Student: The target is the flagellar secretion chaperone FliS from Rhodospirillales: MIHSQQASAAYRAATMTVPPLHAVVMLYDGVLVRVRNAAAAAERGDWDRQSDEISRAVDLLRGLLAALDFERGGDVAMRLRQTYQANIRALLRSTREAQAVAMCAKIEDGLRQLRNAWAEIAGMPESQPNRMVDPA

The starting nanobody, numbered sequentially along its chain, is: QVQLVESGGGLVQAGGSLRLSCAASGFIDDIFAMNWFRRAPGKEREFVAAISWFRDSTFYTDSVQGRFTISRDHAKNTVSLQMNSLRPEDTAVYYCAAVTLRGGRISDYWGQGTRVTVSA

A model of the two together, with the target as the first chain:
């Protein structure tokens, strides 16, 4: 619980209508859906759709960045910033790449692990790889 | 901008049920969460339920857990609140809210509300 209180301090209330950690998990879910859609588009050679889905995923990650509270969150918020920035760069690099499917799968796995860690703290259900395909 | 219109409010006896609906229009592609809030006479607005736009994951305040169900109709861009086993304490104006993200900016949008009255 001490670790979870320190982790939850990394985010400020960005909205009046959803608790902050629930909002974080919901934003992660948005990123994961977009990355999966991007991979599916790449697999079928639909590069316009792939690029659009990547742009949408990047926008959601920027929302996560904007929600960080560096004053209260300290080192945890700084590490999260670095993580989100690295994922943004990786997603942009995957745009129209021959290896986009594998690149997106790696990004998805890492972000899903983080999403599930936040969901545990927030008391929300875990997300499974096959489960992400179902809610489309 | 997102526009929200609630419906389904009314007068019901304790123990009864009502189903509220909230229709979303406008820039609905930016929505990542939908919520219900309520304001009882003389009280502050309180959170009731939320649903994730991407996974249909739900969250409820303790006093409604097991009695209320939030759900989404993806085809109609509507969110519903099924309210069962209603109590006089559930009397309030119920507001639908949407949380959006665009260009890295998070914003909240609210409906005008629908009145629910639960008589003893």
């Amino acid at each position: 619980m001490i670790h979870s209180q320190q982790a939850s301090a990394a985010y400020r209330a960005a909205t009046m209508t959803v608790p902050p950690l629930h909002a974080v998990v919901m934003l992660y879910d948005g990123v994961l859906v977009r990355v999966r859609n991007a991979a599916a588009a790449a697999e079928r050679g639909d590069w316009d759709r792939q690029s659009d889905e990547i742009s949408r995923a990047v926008d959601l990650l920027r929302g996560l960045l904007a929600a960080l509270d560096f004053e209260r969150g300290g080192d945890v918020a700084m590490r999260l910033r670095q993580t989100y920035q690295a994922n943004i760069r990786a997603l942009l690099r995957s745009t129209r790449e021959a290896q986009a499917v594998a690149m997106c799968a790696k990004i998805e796995d890492g972000l899903r692990q983080l999403r599930n860690a936040w969901a545990e703290i927030a008391g929300m259900p875990e997300s499974q790889p096959n489960r992400m395909v179902d809610p489309a | 901008q997102v526009q929200l219109v609630e419906s389904g409010g009314g007068l019901v006896q304790a123990g009864g049920s009502l189903r509220l609906s909230c229709a979303a229009s406008g820039f609905i592609d930016d929505i990542f969460a939908m919520n219900w809030f309520r304001r009882a006479p003389g009280k502050e607005r309180e959170f009731v339920a939320a649903i994730s736009w991407f996974r249909d994951s739900t969250f409820y305040t303790d006093s409604v857990q097991g009695r209320f169900t939030i759900s989404r109709d993806h085809a109609k861009n509507t969110v519903s609140l099924q309210m069962n086993s209603l109590r006089p304490e559930d009397t309030a104006v119920y507001y639908c809210a949407a949380v959006t993200l665009r260009g890295g900016r998070i914003s909240d949008y609210w409906g005008q509300g629908t009145r629910v009255t639960v008589s003893a």

Tutor: All structures and binding changes here are computed predictions, not measurements.

Student: What's the predicted binding outcome of L101Y in the binder?

Tutor: A reduction. In CDR3, L101 rests against target D59, L60 and G63, whereas the tyrosine variant has no reliable placement. This helical patch may lack room for an aromatic ring.

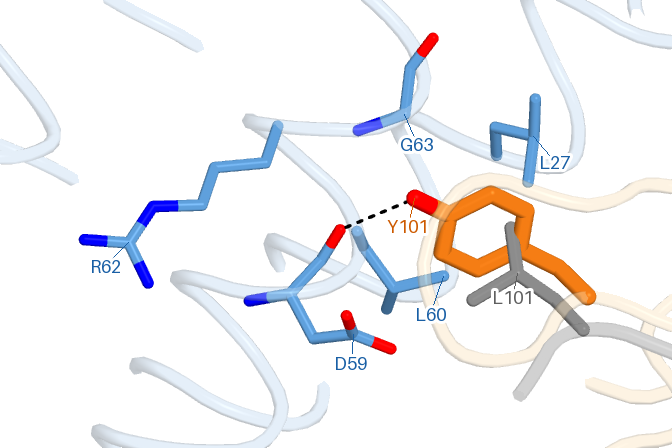
L101Y near target L27, D59, L60 and G63, with the old side chain gray, the new one orange and target residues blue. Dashes in these pictures mark polar contacts in a single prediction; a bond that most other predictions lack is treated as absent in the text.

Student: What does V99S do to binding?

Tutor: It strengthens predicted binding and becomes the baseline. The CDR3 valine leans on target T15, while serine only grazes target T17 and V18. Binder A97, I106 and D108 also lose contacts with target T17, A14 and T15, respectively, so the contacts don't explain the gain.

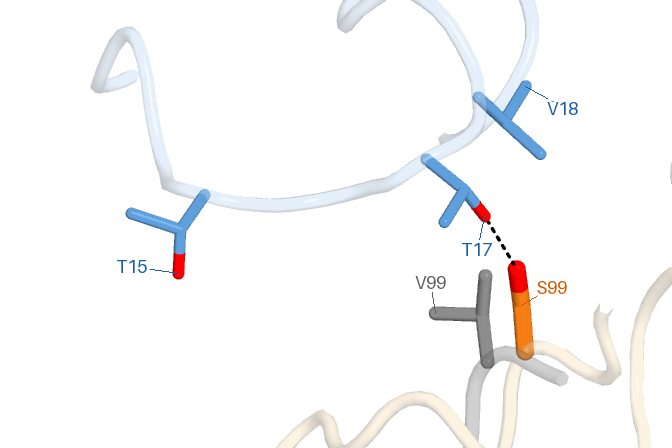
V99S beside target T15, T17 and V18.

Student: Does F59L with S99Y give the target a stronger partner than the baseline?

Tutor: No, a far weaker one is predicted. F59 in CDR2 covers target V18, P19, H22, M26 and M124, and the variant finds no convincing pose. Losing that broad ring or crowding position 99 could be responsible.

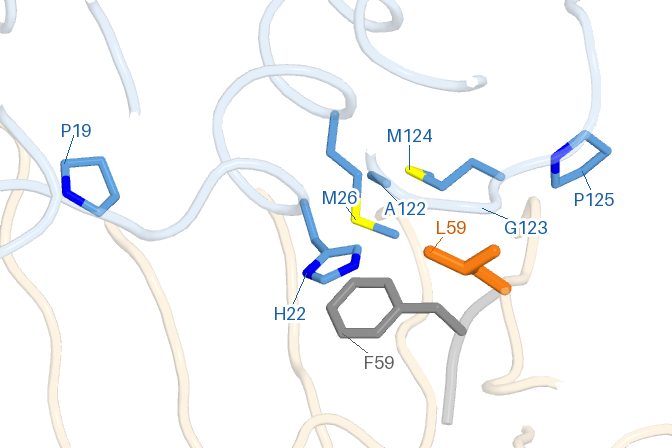
F59L near target P19, H22, M26 and M124.

Student: What's the outcome of R102G?

Tutor: A large predicted reduction. R102 in CDR3 only brushes target D59, and glycine makes no lasting contact. Yet binder L101, G103 and G104 all lose their hold on D59, although binder S57 gains a hydrogen bond to target D29. Glycine's flexibility may unsettle the loop.

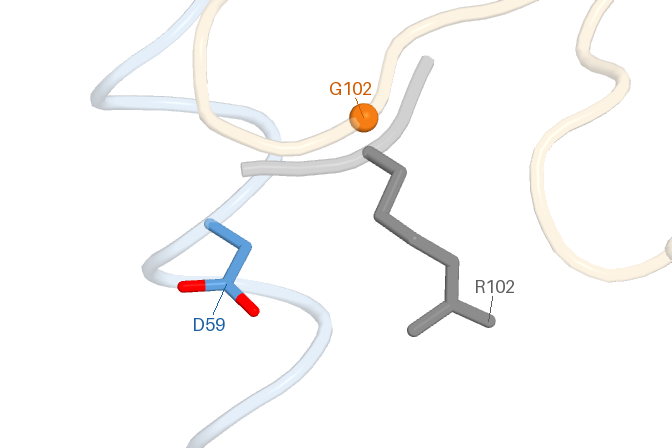
R102G beside target D59.

Student: What do N35Y and F54Q do together?

Tutor: They weaken predicted binding. Position 35 in CDR1 trades target T17 for V18 and M26. In CDR2, F54 lies across target D29, G30 and V33, while glutamine just reaches target R34. The binder shifts, bringing its F47 onto target H22 but loosening CDR3 from target D59. Neither swap can be blamed alone.

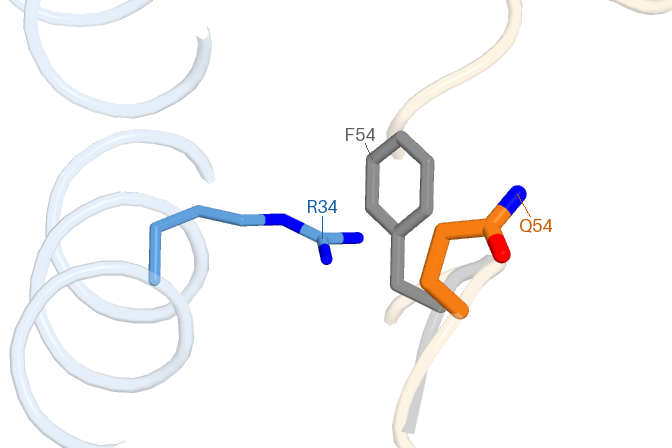
F54Q near target R34, with the old binder laid onto the new pose.

Student: Does S57A make a stronger partner?

Tutor: No, an equivalent one is predicted, so the baseline keeps serine. This CDR2 residue hydrogen-bonds to target R115, while alanine skims target M26, D29 and M124. The bond seems dispensable in this setting.

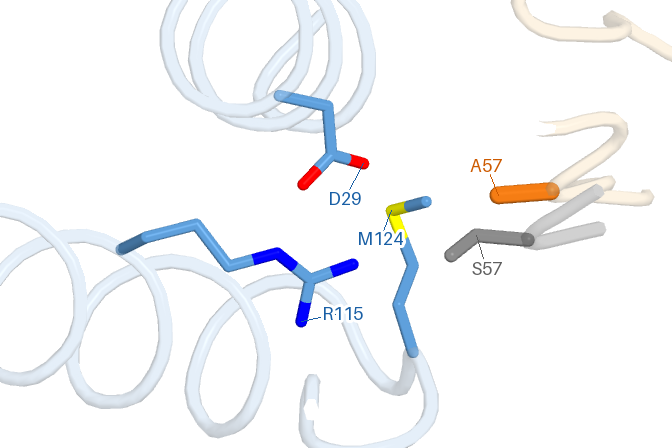
S57A near target D29, R115 and M124.

Student: What's the binding outcome of F32R?

Tutor: A large predicted reduction. F32 in CDR1 nestles against target A23, M26 and L27, and with arginine the binder cannot be placed confidently. That nonpolar patch probably offers nothing to compensate for burying a charge.

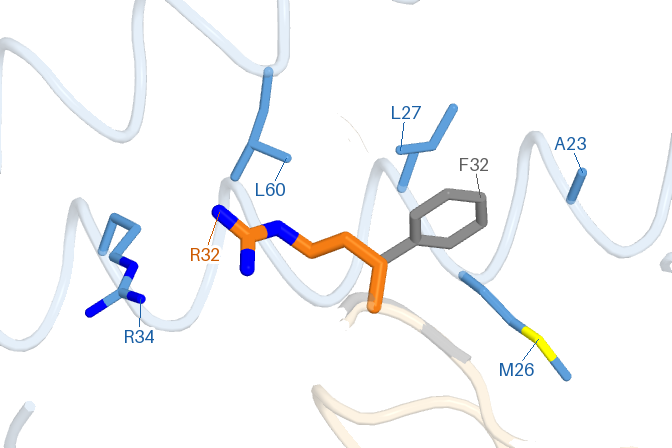
F32R laid onto the earlier pose, near target A23, M26 and L27.

Student: What does the binder swap D29T do?

Tutor: Nothing notable; predicted binding holds steady, and the baseline stays. The CDR1 aspartate lightly touches target R34, R56 and A136. Threonine settles against A136, and binder F54 picks up target V133 and P135, but these contacts with the target's tail bring no evident benefit.

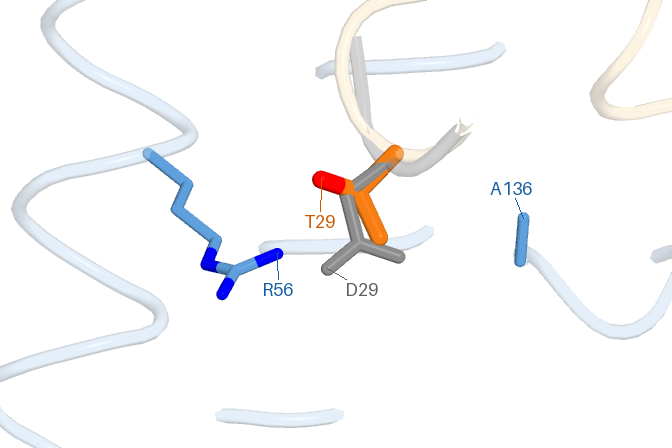
D29T near target R56 and A136.

Student: Could you check whether D108S gives a stronger partner?

Tutor: It gives a weaker one, by prediction. D108 in CDR3 both hydrogen-bonds to target T17 and fits against it. Serine retains only the bond, suggesting that aspartate's extra reach or charge matters.

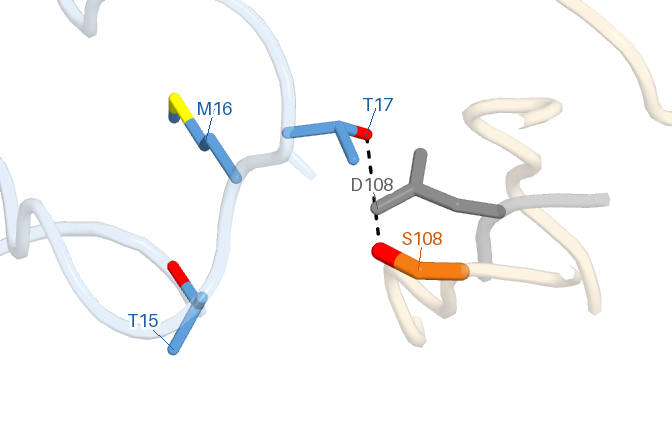
D108S beside target T15, M16 and T17.

Student: What's the outcome of D29S with D56G?

Tutor: A large drop in predicted binding. Binder D29 has only glancing contacts, and D56 in CDR2 has no consistent ones, yet the variant lacks a dependable pose. The contacts don't explain this, though altered loop shape might.

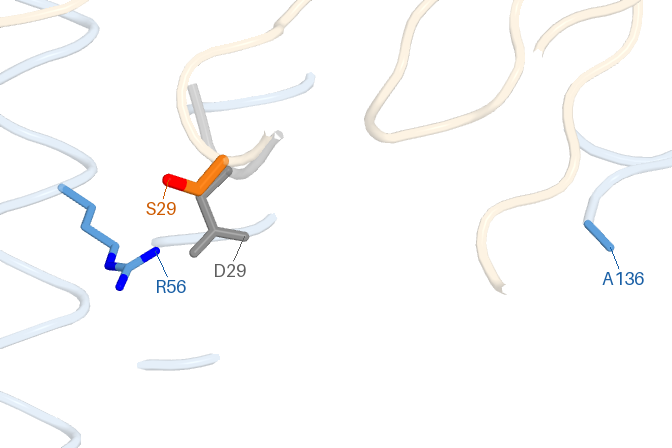
D29S near target R56 and A136.

Student: What does G103N do to binding?

Tutor: It strengthens modelled binding and joins V99S in the baseline. Either residue at this CDR3 position hydrogen-bonds through its backbone to target D59, and binder F59 loses contact with target P19. No new contact accounts for the gain; perhaps asparagine makes the loop less floppy.

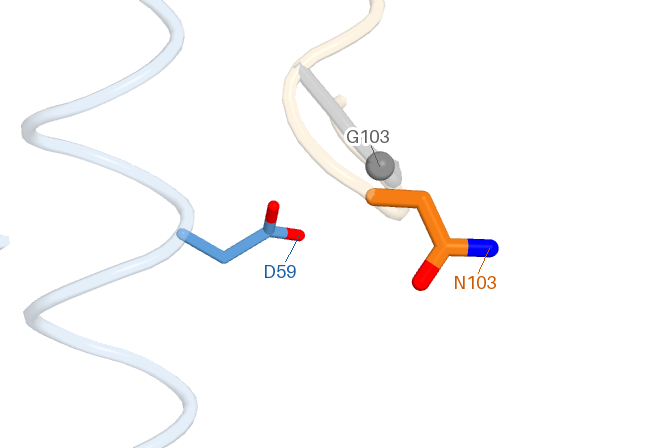
G103N beside target D59.

Student: On this baseline, does S57A give a stronger partner?

Tutor: No, a weaker one is predicted. The hydrogen bond to target R115 goes again, but now alanine has no stable contact, and binder F32 also loses target M26. The same swap can evidently cost more in a different background.

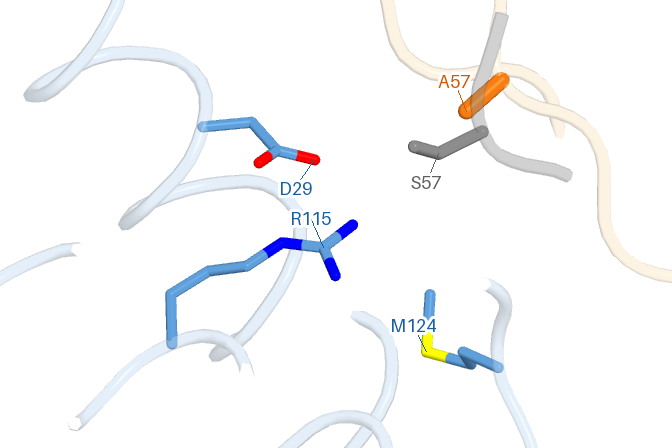
S57A with target D29, R115 and M124.

Student: What's the binding outcome of S52R?

Tutor: A large predicted reduction. S52 in CDR2 tucks against target M26, while arginine leaves the pose uncertain. A long, charged side chain probably cannot fit so close to the helix.

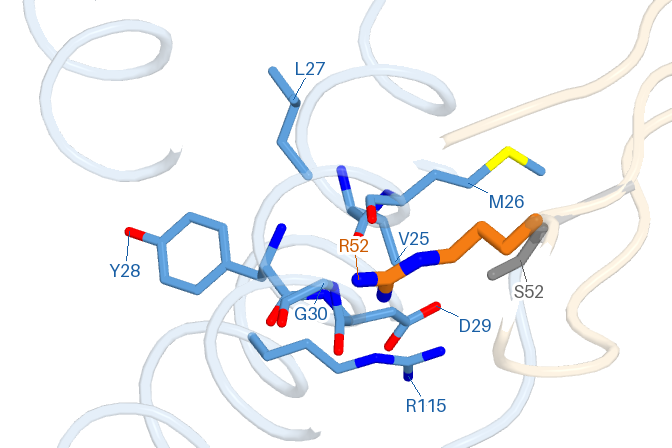
S52R laid onto the earlier pose, near target M26, D29 and G30.

Student: What do F32S and I51V do together?

Tutor: They greatly weaken predicted binding. F32 covers target A23, M26 and L27, I51 in CDR2 hardly reaches M26, and the variant has no trustworthy placement. Losing the ring is the likelier cause, though the pairing leaves that open.

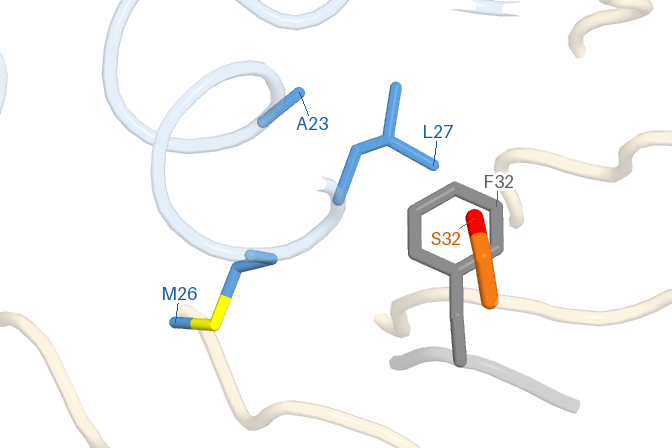
F32S beside target A23, M26 and L27.

Student: Does L101R give the target a stronger partner?

Tutor: No, a far weaker one is expected. Leucine sits against target L27, D59 and L60, and arginine yields no settled pose, despite the nearby acid. Together with L101Y, this suggests that the site prefers a compact, nonpolar side chain.

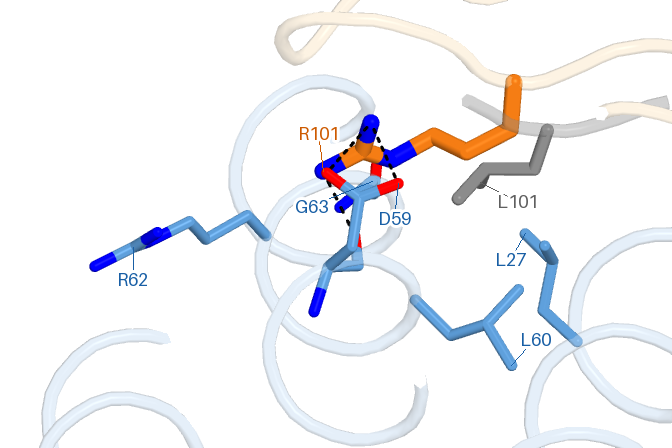
L101R near target L27, D59, L60 and R62.

Student: What's the outcome of W53L?

Tutor: A predicted reduction. Neither residue at this CDR2 position contacts the target consistently, but its surroundings change. Binder F54 and R55 gain target L60 and V33, while binder F32 loses target M26 and S57 loses its bond to target R115. Tryptophan may help position the loops.

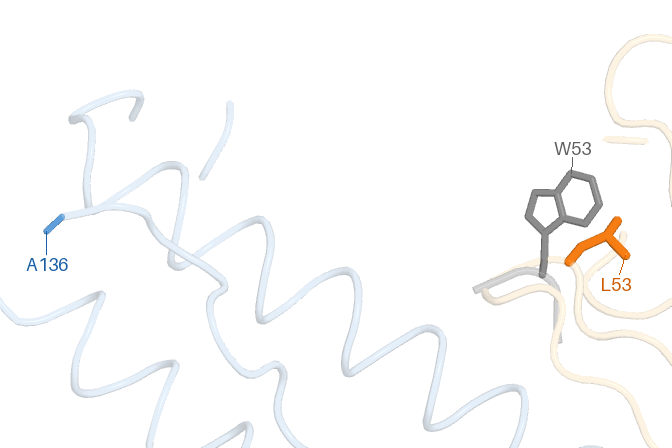
W53L with target A136.

Student: What do S52W and N103R do to binding?

Tutor: They sharply weaken it in the prediction. The baseline has S52 against target M26 and the N103 backbone bonded to target D59, whereas the variant has no clear pose. Crowding at 52 would agree with S52R, but N103R may contribute.

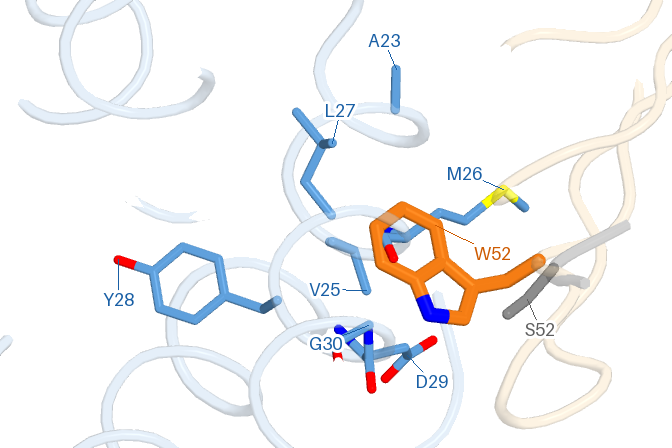
S52W laid onto the earlier pose, near target A23, M26 and D29.

Student: Does F32W with A50T make a stronger partner?

Tutor: Yes, a stronger one is predicted, and both swaps are kept. W32 retains target A23, M26 and L27 and adds V18, while position 50 in CDR2 stays against M26. Binder F59 regains target P19, and binder S57 loses its bond to target R115. The larger ring may cover the nonpolar patch better, but neither swap is assessed alone.

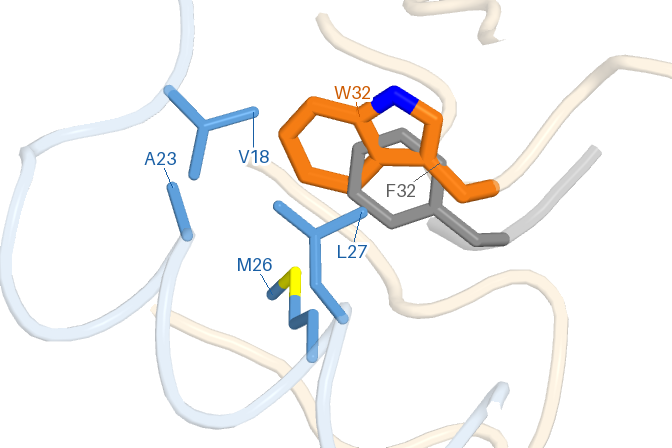
F32W beside target V18, A23, M26 and L27.

Student: Which variant is best overall?

Tutor: The one carrying F32W, A50T, V99S and G103N, which has a confidently modelled interface and far better predicted binding than the start: QVQLVESGGGLVQAGGSLRLSCAASGFIDDIWAMNWFRRAPGKEREFVATISWFRDSTFYTDSVQGRFTISRDHAKNTVSLQMNSLRPEDTAVYYCAASTLRNGRISDYWGQGTRVTVSA

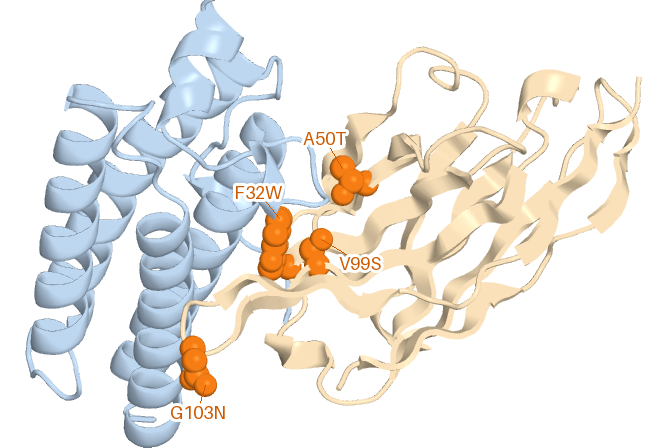
The final complex, with the target pale blue, the binder pale orange and side chains that differ from the start as orange spheres.

Student: What does this target want from a binder?

Tutor: The predictions favor nonpolar side chains against its helices. That means an aromatic ring at binder 32 over target A23, M26 and L27, and leucine at 101 against target D59, L60 and G63. The best variant also keeps F54 across target D29, G30 and V33, and F59 against target P19 and H22, although neither is swapped alone.

They also favor small polar residues, with serine at binder 52 and 99, and threonine at 50 in company with W32. Binder D108 supplies a hydrogen bond to target T17, while the backbones of binder N103 and G104 hold target D59.

The predictions argue against arginine at binder 32, 52 or 101, tyrosine at 101, and probably any bulky residue at 52. They also favor retaining binder W53 and R102, which scarcely contact the target but may support the loops that do.